Researcher: The target is the ubiquitin-like domain of human U11/U12 small nuclear ribonucleoprotein 25 kDa protein.

Target sequence: MTVRVCKMDGEVMPVVVVQSATVLDLKKAIQRYVQLKQEREGGIQHISWSYVWRTYHLTSAGEKLTEDRKKLRDYGIRNRDEVSFIKKLRQK

Starting minibinder: PSGLRVNLILRRKKDGVIIDADYTPTQKEGESDDDFAQYIVNQVKRIRREGNYTADMRPTSDDPEDRDFVKEAQILHWLQFSNHQ

Structure prediction before any mutation:
Amino acid sequence: MTVRVCKMDGEVMPVVVVQSATVLDLKKAIQRYVQLKQEREGGIQHISWSYVWRTYHLTSAGEKLTEDRKKLRDYGIRNRDEVSFIKKLRQK
Amino acid sequence: PSGLRVNLILRRKKDGVIIDADYTPTQKEGESDDDFAQYIVNQVKRIRREGNYTADMRPTSDDPEDRDFVKEAQILHWLQFSNHQ
């Protein structure tokens, strides 16, 4: 299935995952998609993906995808659904 | 408590020569980290839109808070700008 991952500037990244994918699988697929796009387009920016996932949630239809081991479909995420980034509340 | 957390390194694109290594914007007293990160991103965007220079973000110290701030600003820049860098 394809997940439409939306950046804050309105860019939509069509990220492909298996039907049984977890939130963690989606996160890995996003990283791979971004790396491949940067290589194809000739621009490589260093992004600390561990820091991304510590500071942002993925969100869909107002629900934060907080459980890495939970399946996307158990959050109600289906083919061509949108997922975006939301900054975590500062806790520490 | 200088408010000096991130250094912007300006390089000329055509040869990679460092033009300015001392550009260090100051976080104002009371300015949130989120607002300051957005200001830094806006400065990098402005510099890169002119087409002749790159701007790289580096922390001003080895303090984990300054290093984390730079990571946050780099991520915010990526999230807000498409098809570049």
């Amino acid at each position: 299935m394809t997940v439409r991952v939306c950046k804050m500037d309105g860019e939509v990244m069509p990220v492909v995952v298996v039907q049984s994918a977890t939130v963690l699988d989606l996160k890995k697929a996003i990283q791979r998609y971004v790396q491949l796009k940067q290589e194809r387009e000739g621009g490589i920016q260093h992004i600390s993906w561990s820091y991304v996932w510590r500071t942002y949630h993925l969100t869909s239809a107002g629900e934060k995808l907080t459980e890495d081991r939970k399946k996307l479909r158990d959050y109600g995420i289906r083919n061509r659904d949108e997922v975006s980034f939301i900054k975590k509340l500062r806790q520490k | 408590p200088s408010g000096l957390r991130v250094n912007l390194i300006l390089r000329r694109k055509k040869d990679g020569v460092i033009i300015d290594a001392d550009y260090t914007p100051t976080q104002k007293e009371g300015e949130s980290d989120d607002d300051f990160a957005q200001y830094i991103v806006n400065q990098v965007k402005r510099i890169r839109r002119e087409g002749n220079y790159t701007a790289d973000m580096r922390p001003t110290s080895d303090d984990p808070e300054d290093r984390d701030f730079v990571k946050e600003a780099q991520i915010l820049h990526w999230l807000q700008f498409s098809n570049h860098q």

Modeller: Every structure and outcome here is computed rather than measured.

Researcher: The first design is I75->A + N83->D. Binder I75, in helix 2, rests against target Y51, V52 and Y56, while loop residue N83 has no steady partner. How does it fare against the start?

Modeller: Far worse, by prediction, so the start remains the current lead. No reliable bound arrangement emerges. Alanine probably leaves a hydrophobic patch uncovered, though the aspartate may contribute.

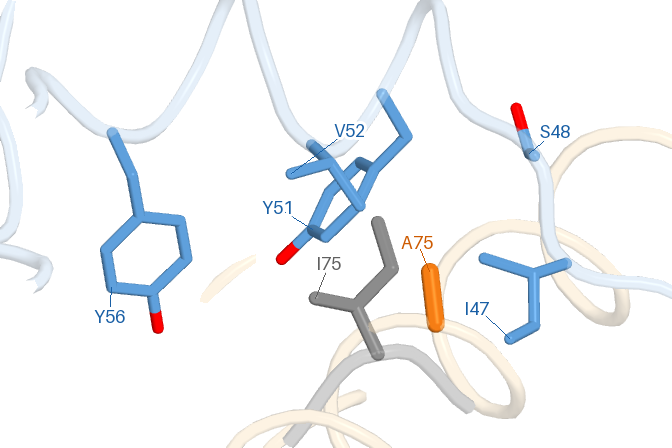
I75->A near target Y51, V52 and Y56, with the old side chain gray, the new one orange and target residues blue. The close-ups each come from a single predicted structure, whose polar contacts are dashed; the text counts only contacts that most of the models share.

Researcher: Binder Q74, in helix 2, only grazes target H46 and I47, and N83 lacks a partner. Is Q74->D + N83->K a predicted improvement?

Modeller: No, a large step backward, with no dependable placement. The sparse original contacts don't explain the loss.

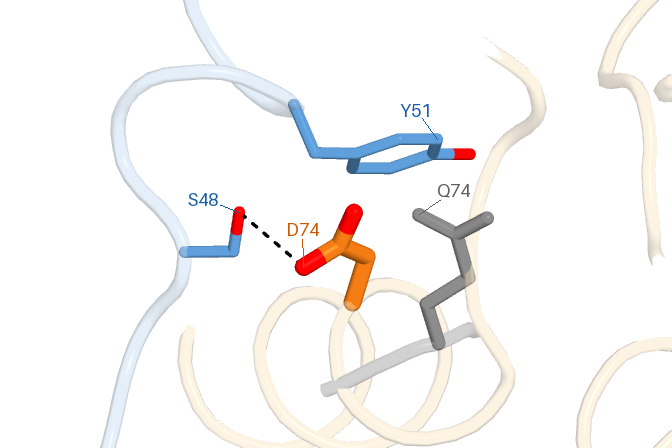
Q74->D near target S48 and Y51, with the old binder laid onto the new pose.

Researcher: What should D56->I + I75->F + F81->Y do to binding? Binder D56, in strand 3, has no lasting contact, I75 meets target Y51, V52 and Y56, and loop residue F81 brushes target K7 and D9.

Modeller: Probably strengthen it, and this becomes the current lead. F75 lies against target W49, V52, Y56 and F85, suggesting that a ring fills this aromatic patch better. Y81 hydrogen-bonds through its backbone to target K7, and I56 grazes target I44 and Q45. This design alone cannot apportion credit.

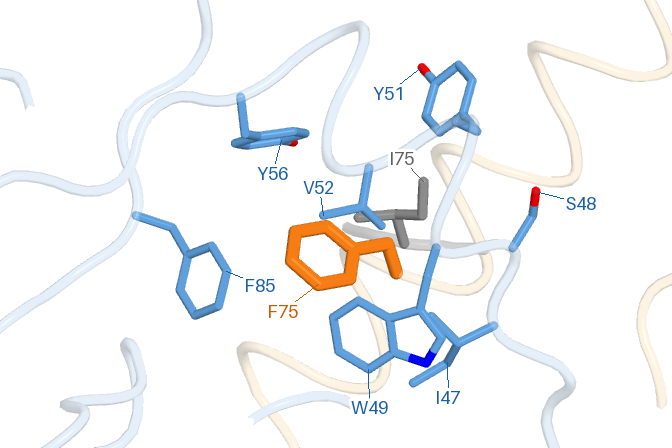
I75->F among target W49, Y51, V52, Y56 and F85.

Researcher: Binder E72, in helix 2, hydrogen-bonds to target Y51 and Y56 and forms a salt bridge with K87. Y81's backbone bonds to target K7. E72->V + Y81->E: keep or toss?

Modeller: Toss; predicted binding worsens greatly, and the placement is uncertain. Valine cannot supply glutamate's hydrogen bonds or charge, a likely cause, although the new charge at 81 may also matter.

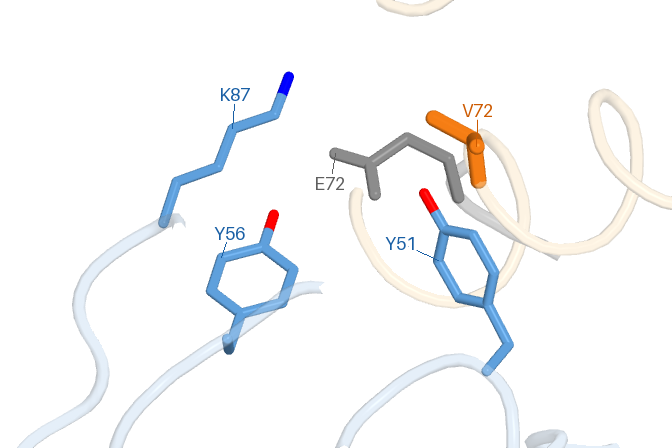
E72->V beside target Y51, Y56 and K87.

Researcher: Binder D34, in helix 1, pairs with target K87, H77 in helix 2 touches target Q45, and Y81 bonds to target K7. Is the binder worse after D34->E + H77->L + Y81->Q?

Modeller: No, it is predicted to bind about the same, and the current lead stays. Each replacement keeps its predecessor's contact, plausibly because glutamate preserves the charge, leucine can still pack, and a backbone bond needs no particular side chain.

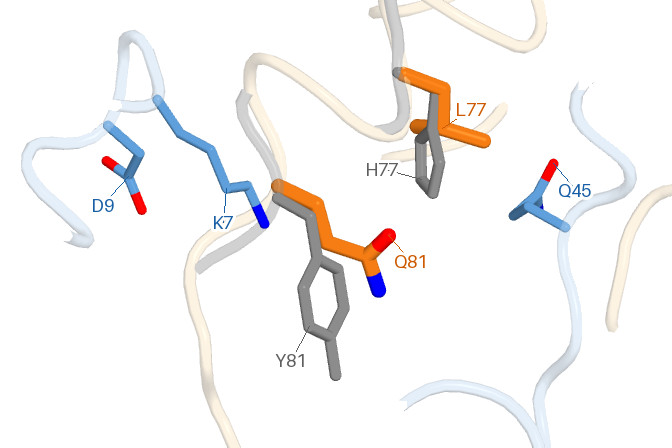
Y81->Q and H77->L with target K7, D9 and Q45.

Researcher: Does D34->Y + I56->V reduce the hold? Binder D34 has that salt bridge to target K87, and I56 skims target I44 and Q45.

Modeller: No, the modelled hold is essentially unaffected, and neither substitution is kept. V56 skims the same residues, while Y34 loses the salt bridge, which therefore seems dispensable.

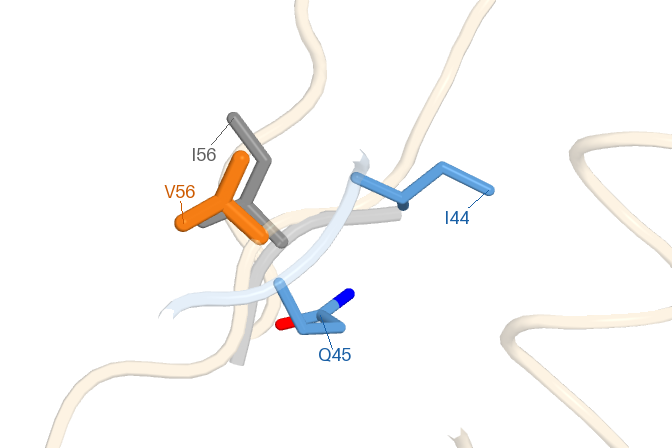
I56->V beside target I44 and Q45.

Researcher: I56->D + Y81->F restores the starting residues where the binder grazes target I44 and Q45 and bonds to target K7. How does it compare with the current lead?

Modeller: About equally in the prediction, so I56 and Y81 stay. D56 just reaches target I44, and F81 only brushes target K7 and D9. This design differs from the start solely by I75->F, so that substitution appears to carry the earlier gain.

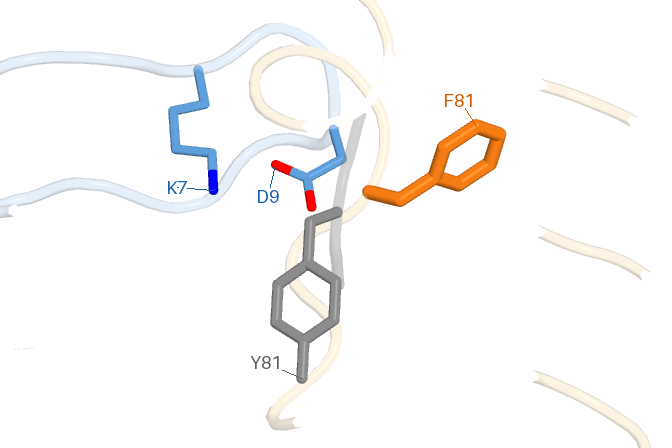
Y81->F beside target K7 and D9.

Researcher: Is E72->M + W78->I + Q80->W, all in helix 2, a predicted improvement? E72 engages target Y51, Y56 and K87. W78 nestles against target K7, M13, V34, I47 and F85, and Q80 touches target M8.

Modeller: No, a large step backward, and the binder shifts. M72 retains only packing against target Y51. I78 keeps a backbone bond to target K7 but packs against Q45 and I47, while W80 reaches target M8, Y56, F85 and I86. That added packing apparently cannot replace the polar network at 72 and the large ring at 78.

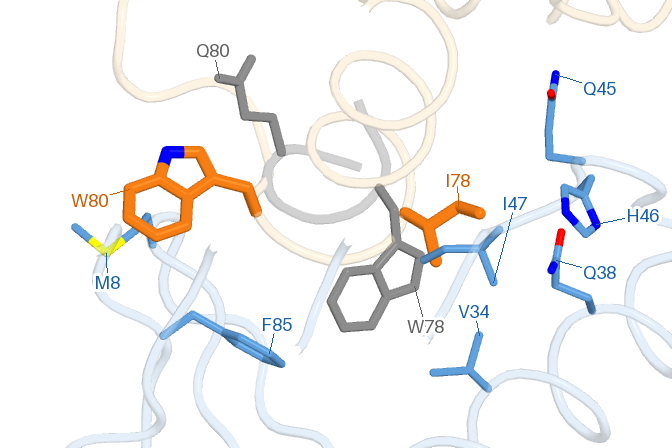
W78->I and Q80->W with target M8, V34, Q45, I47 and F85.

Researcher: What would you expect from D34->W + A55->T + I56->F? Binder D34 pairs with target K87. In strand 3, A55's backbone bonds to target Q45, and I56 lightly touches target I44 and Q45.

Modeller: Probably no change in predicted binding, so the current lead stands. W34 has no steady partner, and T55 and F56 merely graze target I44. These positions seem peripheral.

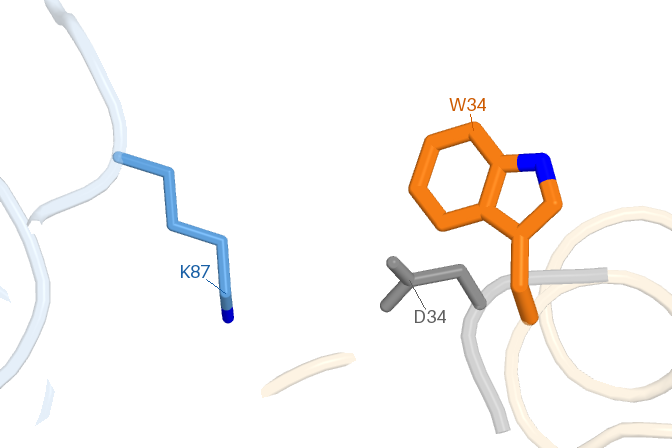
D34->W near target K87.

Researcher: Binder E72 links to target Y51, Y56 and K87, and Q74 leans on target H46. E72->L + Q74->N: keep or toss?

Modeller: Toss; computed binding is far worse, with no trustworthy arrangement. Leucine approximates glutamate's size without its carboxylate, suggesting that polar chemistry matters here, though N74's effect isn't separated.

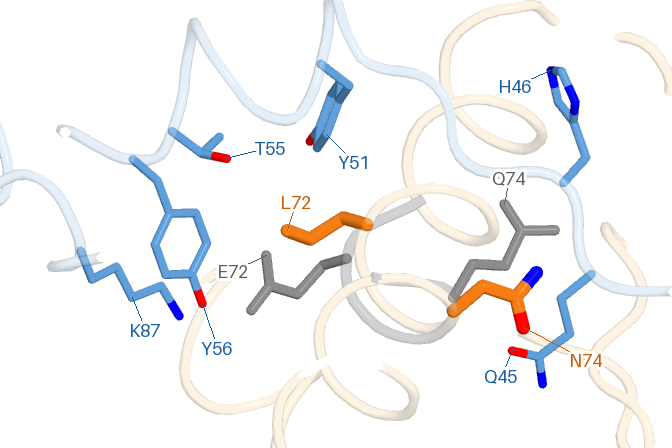
E72->L and Q74->N with target H46, Y51, Y56 and K87.

Researcher: Is the binder worse after F75->A + W78->F? F75 covers target W49, V52, Y56 and F85, and W78 spans target K7, M13, V34, I47 and F85.

Modeller: Yes, it is predicted to bind worse. A75 touches only target Y51, while F78 gains target W49 but loses M13 and F85. Both side chains shrink, probably leaving the hydrophobic surface underfilled.

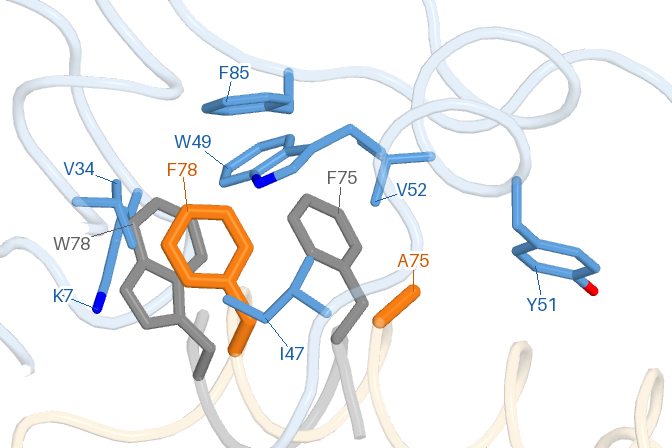
W78->F and F75->A with target V34, I47, W49, Y51 and F85.

Researcher: Binder K71, in helix 2, lies against target S48 and Y51, near the like charge of R54. Loop residue S82 bonds through its backbone to target D9. Does K71->W + S82->H loosen the hold?

Modeller: No, the predicted hold is about the same, and neither is adopted. W71 keeps the packing without the charge, and H82 adds a hydrogen bond and packing with target D9. The contacts don't explain why no gain follows.

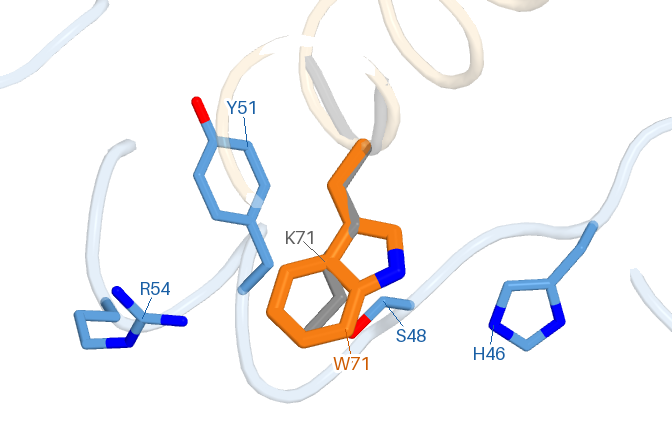
K71->W near target S48, Y51 and R54.

Researcher: How does E72->V + W78->Y fare? It alters the binder's links to target Y51, Y56 and K87 and its packing around target M13, V34 and F85.

Modeller: Far worse than the current lead, by prediction, with no credible placement. Losing the carboxylate and placing a smaller, hydroxyl-bearing ring on a greasy patch could both hurt.

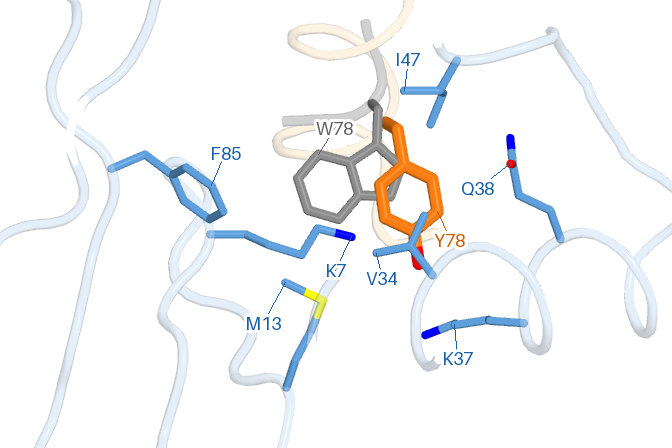
W78->Y among target K7, M13, V34, I47 and F85.

Researcher: Binder S2, in a loop, makes no steady contact, and R48, in helix 1, grazes target I44. Is S2->P + R48->E a predicted improvement?

Modeller: Yes, and it becomes the current lead. P2 has no steady contact either, and E48 only brushes target Q45, so the contacts leave this gain unexplained.

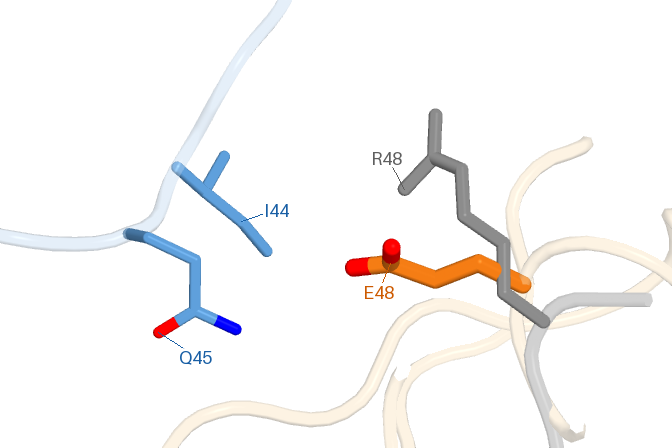
R48->E near target I44 and Q45.

Researcher: What should F75->M + W78->E do to binding? These binder rings cover target W49, V52, Y56 and F85, and target K7, M13, V34, I47 and F85, respectively.

Modeller: It is expected to weaken it greatly. M75 retains only target V52 and Y56. E78 hydrogen-bonds to target Q38 but abandons M13, V34 and F85. A flexible chain and a charged group are probably poor substitutes for broad nonpolar rings.

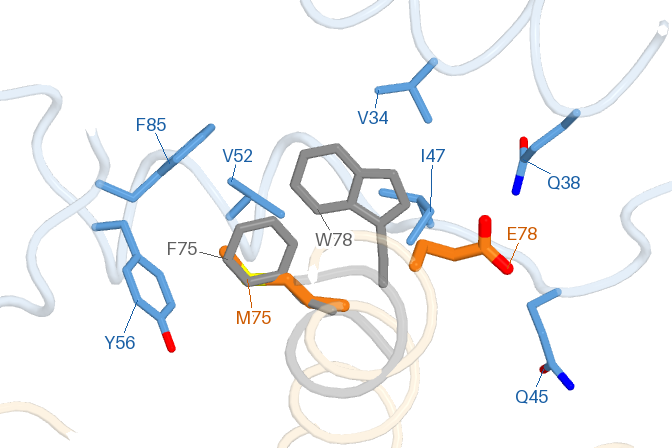
W78->E and F75->M with target V34, Q38, V52, Y56 and F85.

Researcher: Binder F69, in helix 2, has no steady target partner, and K71 touches target S48 and Y51 near R54. F69->V + K71->H: keep or toss?

Modeller: Keep; predicted binding improves, making this the current lead. H71 preserves the packing, V69 stays off the interface, and binder M57 and H77 gain contacts with target Q45. Less repulsion from target R54 may help, but tryptophan also removes that charge without a gain, so it cannot be the whole explanation.

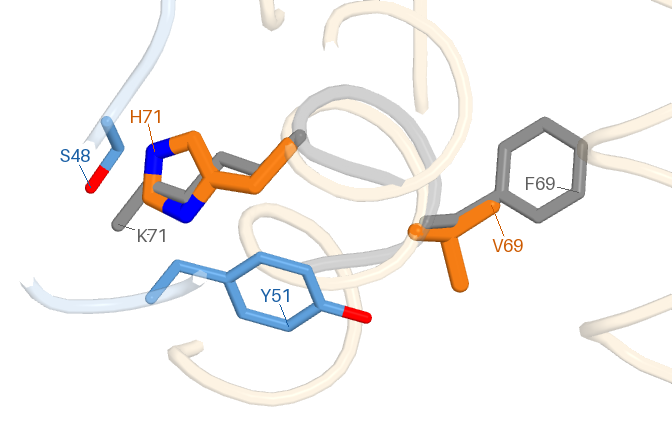
K71->H and F69->V with target S48 and Y51.

Researcher: Is the binder worse after E72->W + F75->M + S82->R? E72 engages target Y51, Y56 and K87, F75 fills the aromatic patch, and S82 now hydrogen-bonds to target K7, D9 and E11.

Modeller: Yes, far worse in the prediction, with no reliable complex. Bulky replacements may disrupt both polar networks while methionine gives up ring packing, but their effects can't be separated.

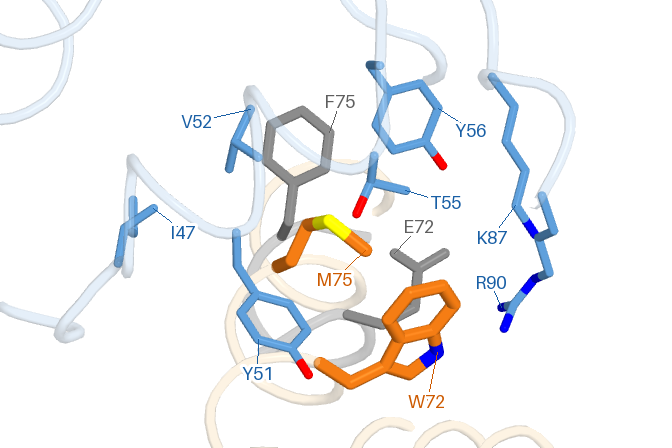
F75->M and E72->W with target Y51, V52, Y56 and K87.

Researcher: Does H71->Y + Q74->N + W78->L reduce the hold? Binder H71 touches target S48 and Y51, Q74 meets target H46, and W78 spans the patch around target M13 and V34.

Modeller: Yes, the modelled hold is reduced. Y71 keeps its partners and N74 adds a hydrogen bond to target H46's backbone, but L78 packs only against target V34 and I47. Losing tryptophan's reach is a plausible cause, though not an isolated one.

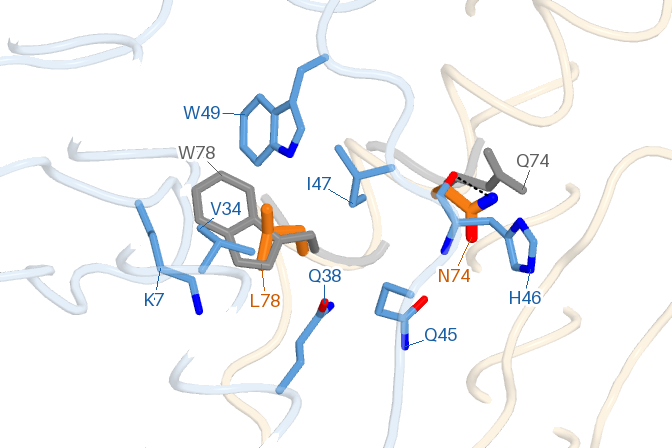
W78->L and Q74->N with target K7, V34, H46 and I47.

Researcher: Which design is best overall?

Modeller: The one carrying S2->P + R48->E + D56->I + F69->V + K71->H + I75->F + F81->Y. It is predicted to be far better than the start, with a confidently modelled interface.

Final sequence: PPGLRVNLILRRKKDGVIIDADYTPTQKEGESDDDFAQYIVNQVKRIEREGNYTAIMRPTSDDPEDRDVVHEAQFLHWLQYSNHQ

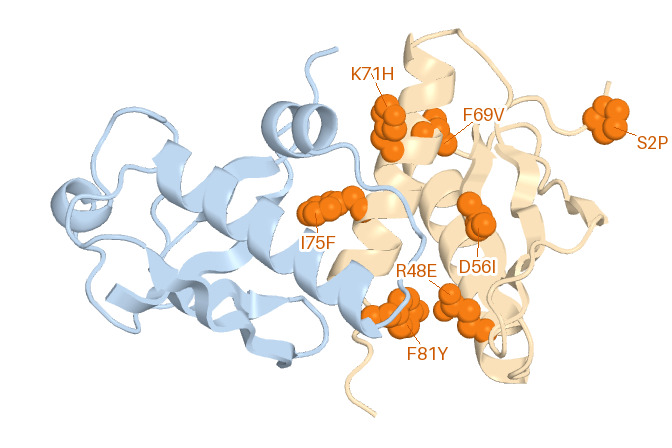
The final complex, with the target pale blue, the binder pale orange and side chains that differ from the start as orange spheres.

Researcher: What does this target want from a binder?

Modeller: The predictions favor an interface carried by helix 2. The clearest gain is phenylalanine at binder position 75, against target W49, V52, Y56 and F85. They also favor tryptophan at 78, reaching target M13, V34, I47 and F85, and glutamate at 72, bonding to target Y51, Y56 and K87. Alongside these, binder L79 packs against target M8 and F85, the following loop hydrogen-bonds to target K7, D9 and E11, and histidine at 71 is favored together with valine at 69.

Binder positions 34 and 56 tolerate varied side chains. Avoid shrinking the residues at 75 and 78, putting a charge at 78, or making 72 hydrophobic: every design doing so is predicted to bind worse, though each also carries other substitutions.